# A nanobody against a bacterial DUF559 domain

The nanobody covered an exposed stretch of β-strand and the helices on either side of it, on a bacterial DUF559 domain-containing protein. One flank of this surface was largely polar, while the other was richer in hydrophobic side chains.

Target sequence: MKFRRQVPMGPYIVDFVCFEQKIIIELDGGQHQEQIEKDQKRDQFFQNQGYKVLRFWDNEVFQNINGVLEVIRMSCKNKSHVSS

Starting nanobody: QVQLVESGGGSVQAGGSLRLSCAASGTISSLQMVGWFRQAPGKEREGVAALIIVIDGTYYADSVKGRFTVSLDNAKNTVYLQMNSLKPEDTALYYCAASRRISMNALSPSSWKYWGQGTQVTVSA

This is the structural model for those sequences.
Amino acid sequence: MKFRRQVPMGPYIVDFVCFEQKIIIELDGGQHQEQIEKDQKRDQFFQNQGYKVLRFWDNEVFQNINGVLEVIRMSCKNKSHVSS
Amino acid sequence: QVQLVESGGGSVQAGGSLRLSCAASGTISSLQMVGWFRQAPGKEREGVAALIIVIDGTYYADSVKGRFTVSLDNAKNTVYLQMNSLKPEDTALYYCAASRRISMNALSPSSWKYWGQGTQVTVSA
């Protein structure tokens, strides 16, 4: 699984994307609550193209990278099988 | 702006079952996690169950594993908590919660932004 960083996609630049698995990862700082409507519009744009958007607090990467990686790995599995 | 409204609480004898519902409304399309917390009088609020929506991943407190099930009906925007084999120790005010971010400490109240007002569950011996 290969993620590319800072990729332009339509009107947006995404933090990380895996094109093969159609997964976008966004890392948010503490001020993102003020951008809820922008985040919804952004997420809808990618979801309409079949992407799963995973949004983490940026400190989760530094404090619990293995847990973050496990959620990402499980997102790949669920792409072909919706819950069971 | 997310509103969460719980229902389905009540009184039941030990060994019984209840199903809690949480209707979500507002700007809910970007939610990443939903879950349930509870608080008994004089105790701290504790995580009961969490669901990471994108992966349909469920997490439970050890005290409820095998007895409680969290689920989400996307068509109805409703979060459920099925509670089976209820014990007097499950007596508490139950809160629905939601977050726009995934947290690996999902059973901690500090990981959650949006909260309902709670629904009371009382389990008698």
């Amino acid at each position: 699984m290969k993620f590319r960083r800072q990729v332009p996609m339509g009107p947006y630049i995404v933090d990380f994307v895996c094109f093969e698995q159609k997964i976008i990862i966004e890392l948010d700082g503490g001020q993102h609550q003020e951008q809820i409507e922008k985040d919804q519009k952004r997420d809808q744009f990618f979801q309409n193209q079949g992407y799963k958007v995973l949004r983490f607090w940026d400190n989760e990467v530094f404090q619990n990278i293995n847990g973050v990686l496990e959620v990402i790995r499980m997102s790949c599995k669920n792409k072909s099988h919706v819950s069971s | 702006q997310v509103q969460l409204v719980e229902s389905g609480g009540g009184s039941v004898q030990a060994g019984g079952s209840l199903r809690l519902s949480c209707a979500a409304s507002g700007t809910i399309s970007s939610l990443q996690m939903v879950g349930w917390f509870r608080q008994a009088p004089g105790k701290e609020r504790e995580g009961v169950a969490a669901l990471i929506i994108v992966i349909d991943g469920t997490y439970y407190a050890d005290s409820v594993k095998g007895r409680f099930t969290v689920s989400l009906d996307n068509a109805k925007n409703t979060v459920y908590l099925q509670m089976n084999s209820l014990k007097p120790e499950d007596t508490a005010l139950y809160y629905c919660a939601a977050s726009r971010r995934i947290s690996m400490n999902a059973l901690s109240p500090s990981s959650w932004k949006y909260w309902g007002q709670g629904t009371q569950v009382t389990v008698s011996a």

All structures and outcomes here were computed, so the verdicts reflect predicted interface scores and not measured affinities. Each round altered the current lead, initially the starting nanobody. Substitutions always refer to the binder, and numbering is sequential along each chain, not an antibody scheme.

## CDR1 and the central strand

Round 1 tested S29H + S30G in CDR1. Ser29 had hydrogen-bonded to target Gln40, while Ser30 only grazed Gln40 and Asp43. The score was essentially unchanged. His29 lay against Gln40 and bonded to it through the backbone, apparently an even trade, and Gly30 made no lasting contact.

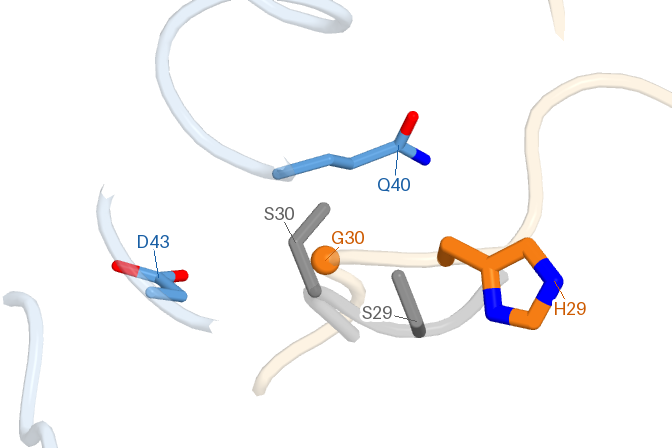
S29H + S30G beside target Gln40 and Asp43, with old side chains gray, new ones orange and target residues blue. Dashes in these pictures mark polar contacts in a single prediction; some don't hold up in repeat predictions, and the text doesn't count them.

Round 2 combined I55F + I102F. Ile55 in CDR2 had rested on target Val71, Met74 and Ser75. Ile102 in CDR3 had packed against target Leu54 and Phe56, pairing backbone to backbone with Arg55. The variant was inferior by the score and could not be placed reliably. Two added rings may have crowded this hydrophobic surface.

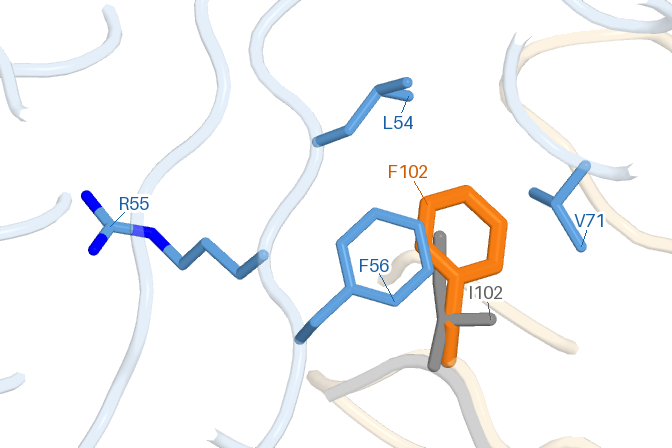
I102F with target Leu54, Arg55, Phe56 and Val71.

In round 3, S30E + I102Y replaced the loosely engaged Ser30 and the strand-pairing Ile102. This too scored as inferior, with no dependable binding mode. Ring bulk at 102 was a possible cause, as was repulsion between Glu30 and target Asp43.

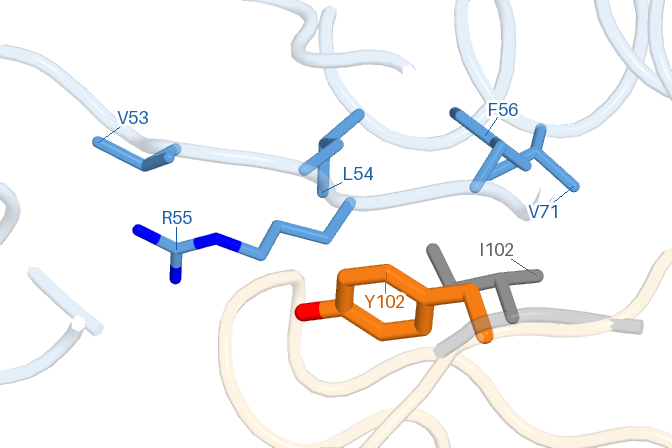
I102Y with target Val53, Leu54, Arg55, Phe56 and Val71.

Round 4 introduced Q32P + D56E. Gln32 had hydrogen-bonded to the backbone of target Val53 and Arg55, whereas Asp56 just brushed target Ser83. The result was inferior to the current lead, and its placement was uncertain. Proline cannot donate hydrogen bonds, making it the likelier culprit, though it was not tested alone.

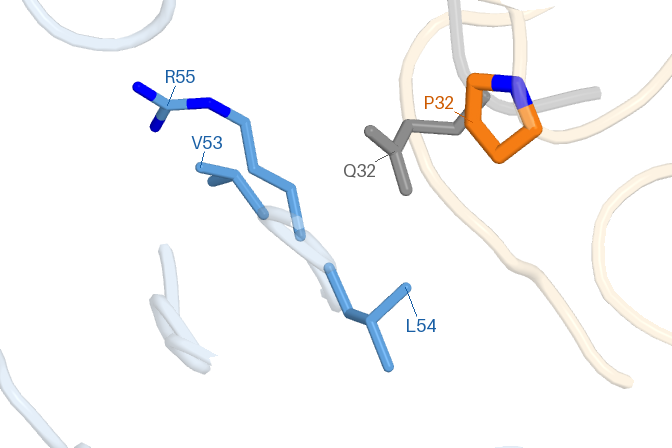
Q32P beside target Val53, Leu54 and Arg55.

Round 5 paired T27S + D56G, shortening a threonine that lay on target Ile36 and Gln40 and removing the peripheral Asp56 side chain. The score held level. Ser27 kept only faint contact with those residues and Gly56 skimmed target Asn78, suggesting that neither original side chain contributed much.

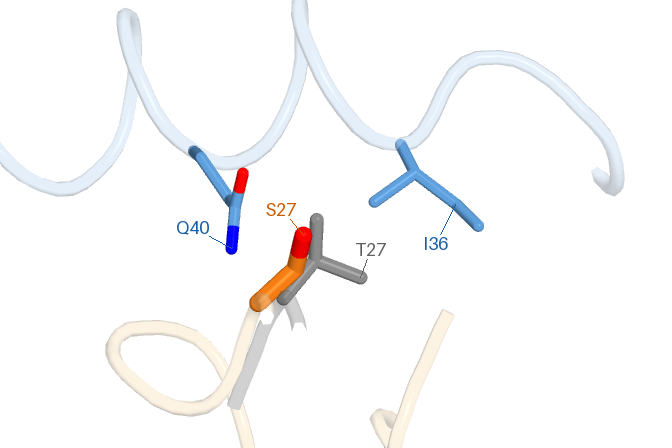
T27S next to target Ile36 and Gln40.

Q32N + R101S followed in round 6. Gln32 had bonded to the target strand, and Arg101 in CDR3 had lain across target Asp28, Arg55 and Trp57, forming a salt bridge with Asp28. The variant ranked alongside the current lead. Asn32 preserved both strand bonds, while Ser101 hydrogen-bonded to Asp28 and touched Arg55, Phe56 and Trp57. Losing the salt bridge may have been offset by removing a positive charge near Arg55.

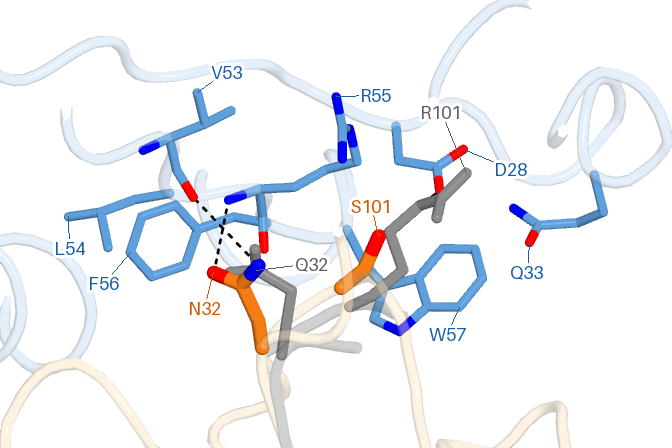
Q32N + R101S among target Asp28, Val53, Arg55, Phe56 and Trp57.

## CDR2 and the neighboring CDR3 contacts

Round 7 tried I52T + D56Y, at CDR2 residues that had scarcely reached target Val71 and Ser83, respectively. No real difference in score emerged. Thr52 had no stable partner, Tyr56 only grazed target His81, and binder Ile55 lost target Met74. Little contact had seemingly been at stake.

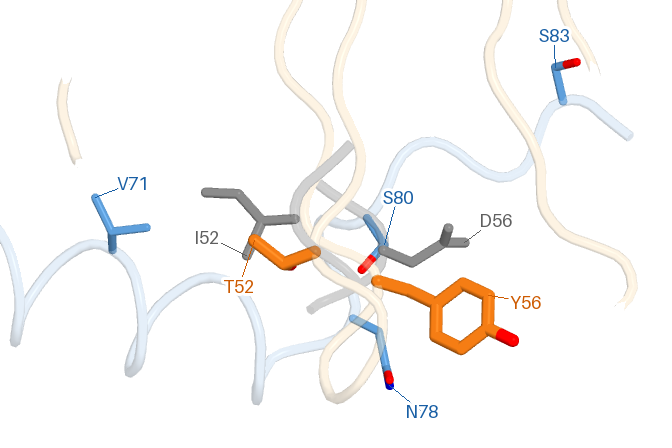
I52T + D56Y near target Val71, Asn78, Ser80 and Ser83.

Round 8 made I55L + S103R. Ile55 had covered target Val71, Met74 and Ser75, and Ser103 had hydrogen-bonded to target Glu60. The outcome was a tie. Leu55 settled on target Leu54 and Ser75, Arg103 lay on Trp57, and binder Tyr59 picked up Met74. The new packing may have compensated for the lost bond.

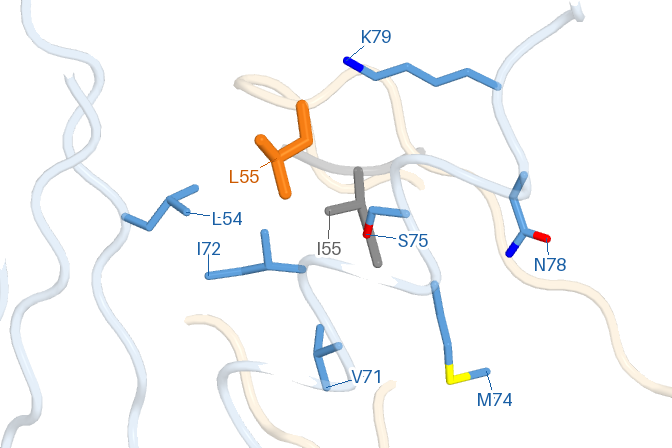
I55L with target Leu54, Val71, Met74 and Ser75.

In round 9, I52L + R101H changed the isoleucine at the fringe of target Val71 and the arginine that bridged to target Asp28. The pair was far superior by the score and became the current lead. Leu52 now packed on Val71. His101 hydrogen-bonded to Asp28 and nestled against Arg55, Phe56 and Trp57, while binder Ser29 gained a bond to target Gln44. A mostly neutral ring plausibly suited a site containing both charges and aromatic residues, but this round could not divide the credit.

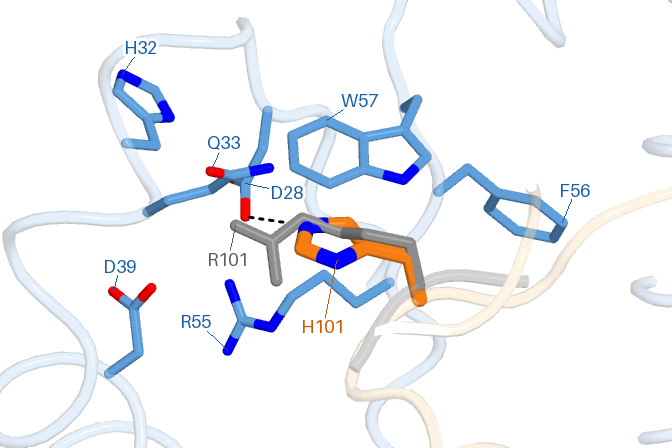
R101H with target Asp28, Arg55, Phe56 and Trp57.

## The Ile36 helix and the site around Asp28

Round 10 examined I28R + S30G. Binder Ile28 had only brushed target Gln40, as Ser30 had Gln40 and Asp43. The score stayed about where it was. Arg28 found no consistent partner and Gly30 remained marginal, so neither side chain seemed important.

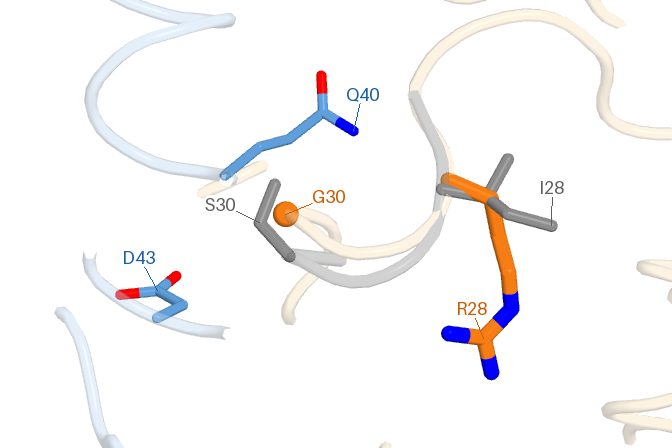
I28R + S30G near target Gln40 and Asp43.

Round 11 applied H101R alone, reverting the histidine that contacted target Asp28, Arg55, Phe56 and Trp57. By the score, the reversion was inferior. Arg101 formed salt bridges with target Asp28 and Asp39, but lost the Phe56 packing and again sat near the positive Arg55. The binder's Ser29 bond to Gln44 also disappeared. This isolated a benefit of histidine, whose fit and lower charge apparently outweighed the salt bridges.

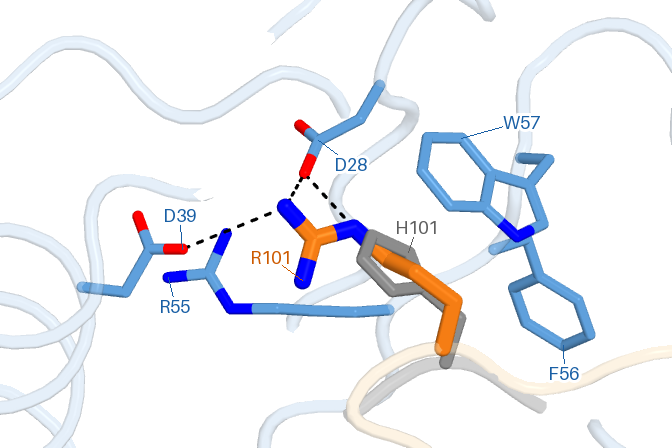
H101R among target Asp28, Asp39, Arg55, Phe56 and Trp57.

Round 12 brought S30L + Y114L. Ser30 had lightly touched target Gln40 and Asp43, and Tyr114 in CDR3 had skimmed target Ile36. The two designs scored much alike. Leu30 spread over Ile36, Asp39, Gln40 and Asp43, but Leu114 made no persistent contact and binder Ser29 lost Gln44. Covering mostly polar residues with leucine probably offered little.

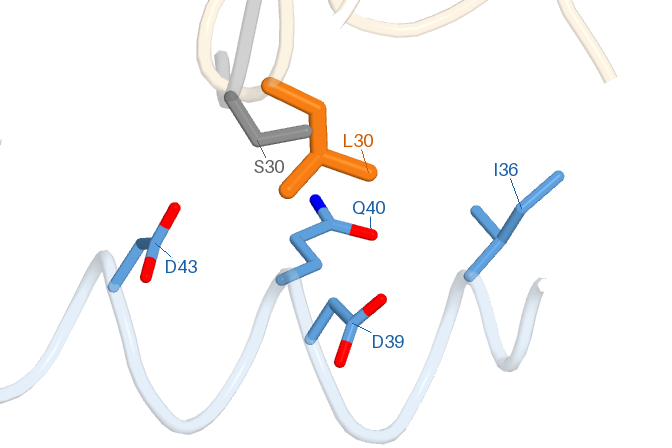
S30L with target Ile36, Asp39, Gln40 and Asp43.

Round 13 tested R100Y, at a CDR3 arginine that leaned on target Ile36. Tyrosine proved superior by the score and was carried forward. It packed on the same residue, and binder Ser29 gained a backbone hydrogen bond to target Gln40. An uncharged ring may be a better cover for isoleucine, although the contacts explained the gain only partly.

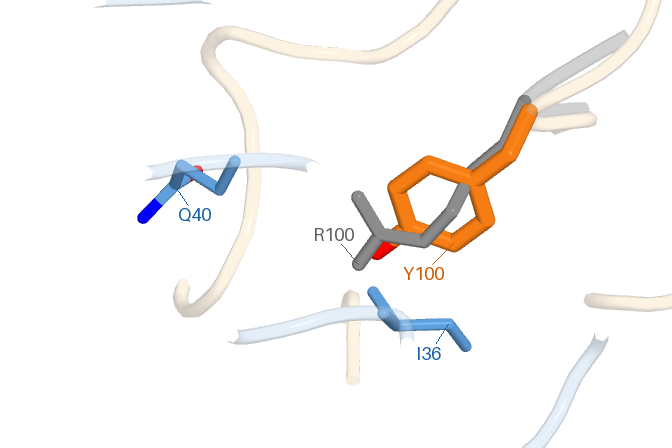
R100Y beside target Ile36 and Gln40.

Round 14 combined I55M + Y100R, replacing the isoleucine on target Val71, Met74 and Ser75 and the tyrosine on Ile36. The combination was inferior to the current lead. Met55 exchanged Met74 for target Leu54, and Arg100 still touched Ile36, but CDR1 lost hydrogen bonds to Gln40 and Gln44. Given round 13, losing the tyrosine could have accounted for the decline.

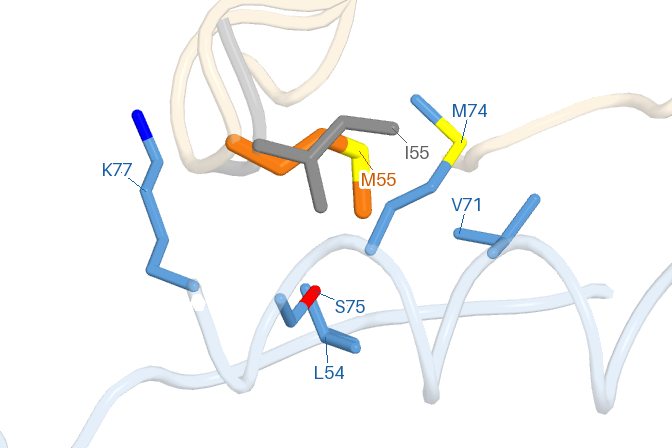
I55M with target Leu54, Val71, Met74 and Ser75.

## The strand edge and its flanking helices

Round 15 tried I102F + Y114W. Ile102 had packed on target Leu54 and Phe56, and Tyr114 had lain at the margin of Ile36. The score judged the variant inferior. Phe102 retained the packing and the backbone bond to Arg55, and Trp114 rested on Ile36, although binder Ser29 lost a backbone bond to target Gln47. These contacts gave no clear explanation. Every design with a ring at 102 had declined, suggesting a poor fit, but each carried another substitution.

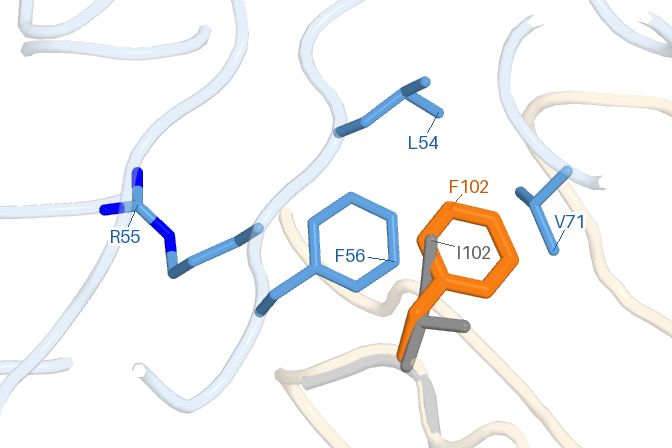
I102F against target Leu54, Arg55, Phe56 and Val71.

In round 16, Q32K + S103T altered the glutamine bonded to the backbone of target Val53 and Arg55, and the serine bonded to target Glu60. This variant scored as superior and became the current lead. Lys32 kept the Val53 bond and added a salt bridge to target Asp43, though it lay near Arg55. Thr103 preserved the Glu60 bond. The salt bridge was a plausible source of the gain, but threonine's share was unresolved.

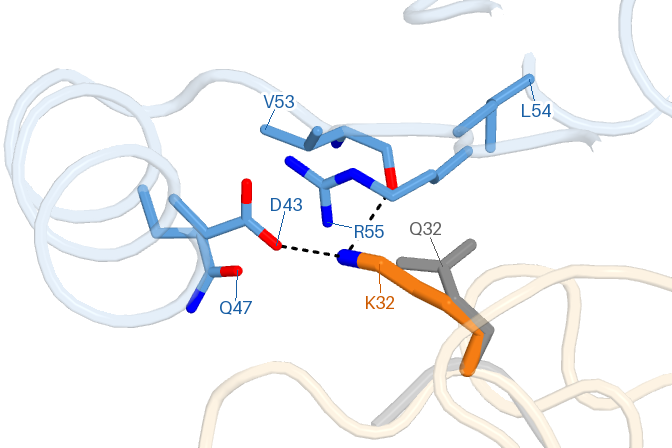
Q32K with target Asp43, Gln47, Val53, Leu54 and Arg55.

Round 17 made T27G + L52Y. Thr27 had rested on target Ile36 and Gln40, and Leu52 on target Val71. An inferior score followed. Gly27 made a backbone bond to Gln40, but binder Ile28 and Ser29 lost theirs, and Tyr52 had no regular contact. A loosened CDR1, the lost leucine packing, or both could have been responsible.

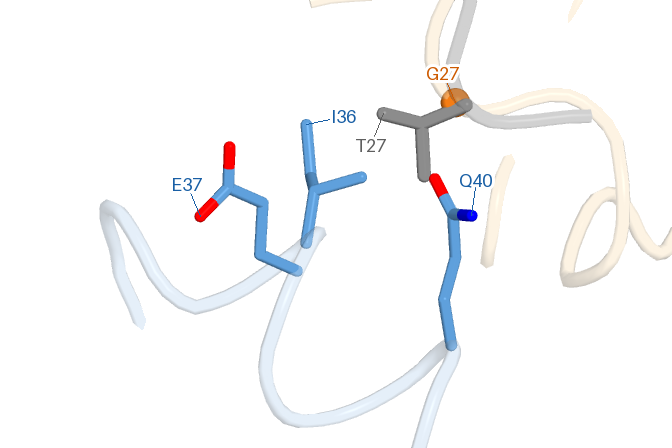
T27G near target Ile36, Glu37 and Gln40.

Round 18 tested V54N, at a CDR2 valine lying on target Lys52 and Leu54. The score was effectively the same. Asn54 merely brushed Lys52, while binder Ile55, Ile102 and Met104 gained packing on target Leu54, Val71 and Phe56, respectively, perhaps making up the difference.

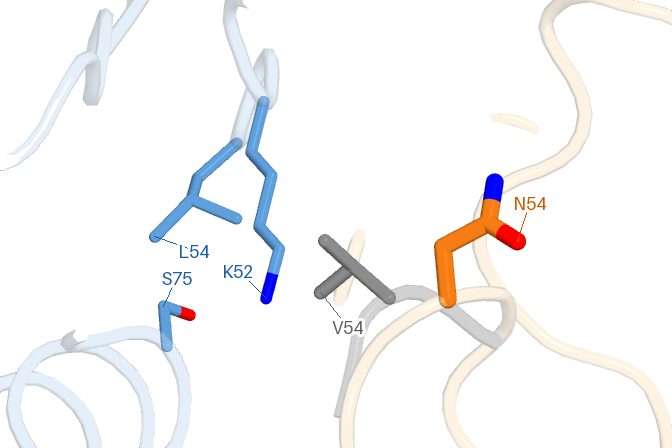
V54N beside target Lys52, Leu54 and Ser75.

## The assembled interface

The best design came from round 16 and carried Q32K + I52L + R100Y + R101H + S103T. It was far superior to the start by the score, with a confidently predicted interface.

Final nanobody: QVQLVESGGGSVQAGGSLRLSCAASGTISSLKMVGWFRQAPGKEREGVAALLIVIDGTYYADSVKGRFTVSLDNAKNTVYLQMNSLKPEDTALYYCAASYHITMNALSPSSWKYWGQGTQVTVSA

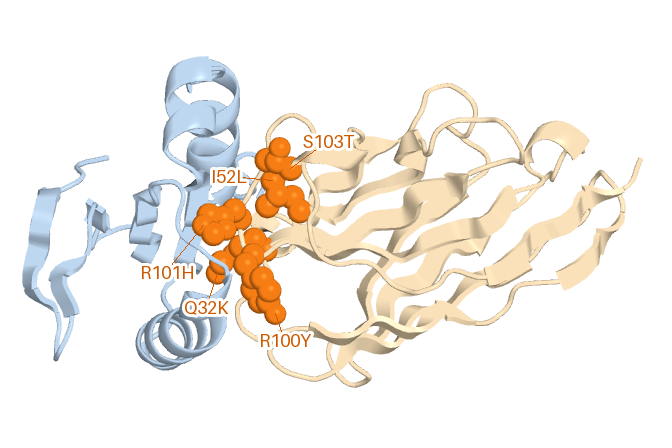
The final complex, with the target pale blue, the binder pale orange and side chains differing from the start as orange spheres.

The predictions favored an interface centered on CDR3. Histidine at 101 suited target Asp28 and the neighboring aromatics, isoleucine at 102 paired with the strand, and tyrosine at 100 covered Ile36. A small hydroxyl side chain at 103 bonded to Glu60, although that bond was replaceable. Met104, never varied, packed along the helix bearing target Val71.

On the flanks, the models favored aliphatic residues at binder 52 and 55, CDR1 hydrogen bonds to target Gln40 and Gln44, and a hydrogen-bond donor at 32, with lysine also reaching Asp43. Binder positions 28, 30, 54 and 56 appeared tolerant. The clearest choices to avoid were arginine at 100 or 101. Rings at 102, proline at 32 and the T27G + L52Y pair were also predicted to be unfavorable, on evidence from paired substitutions only.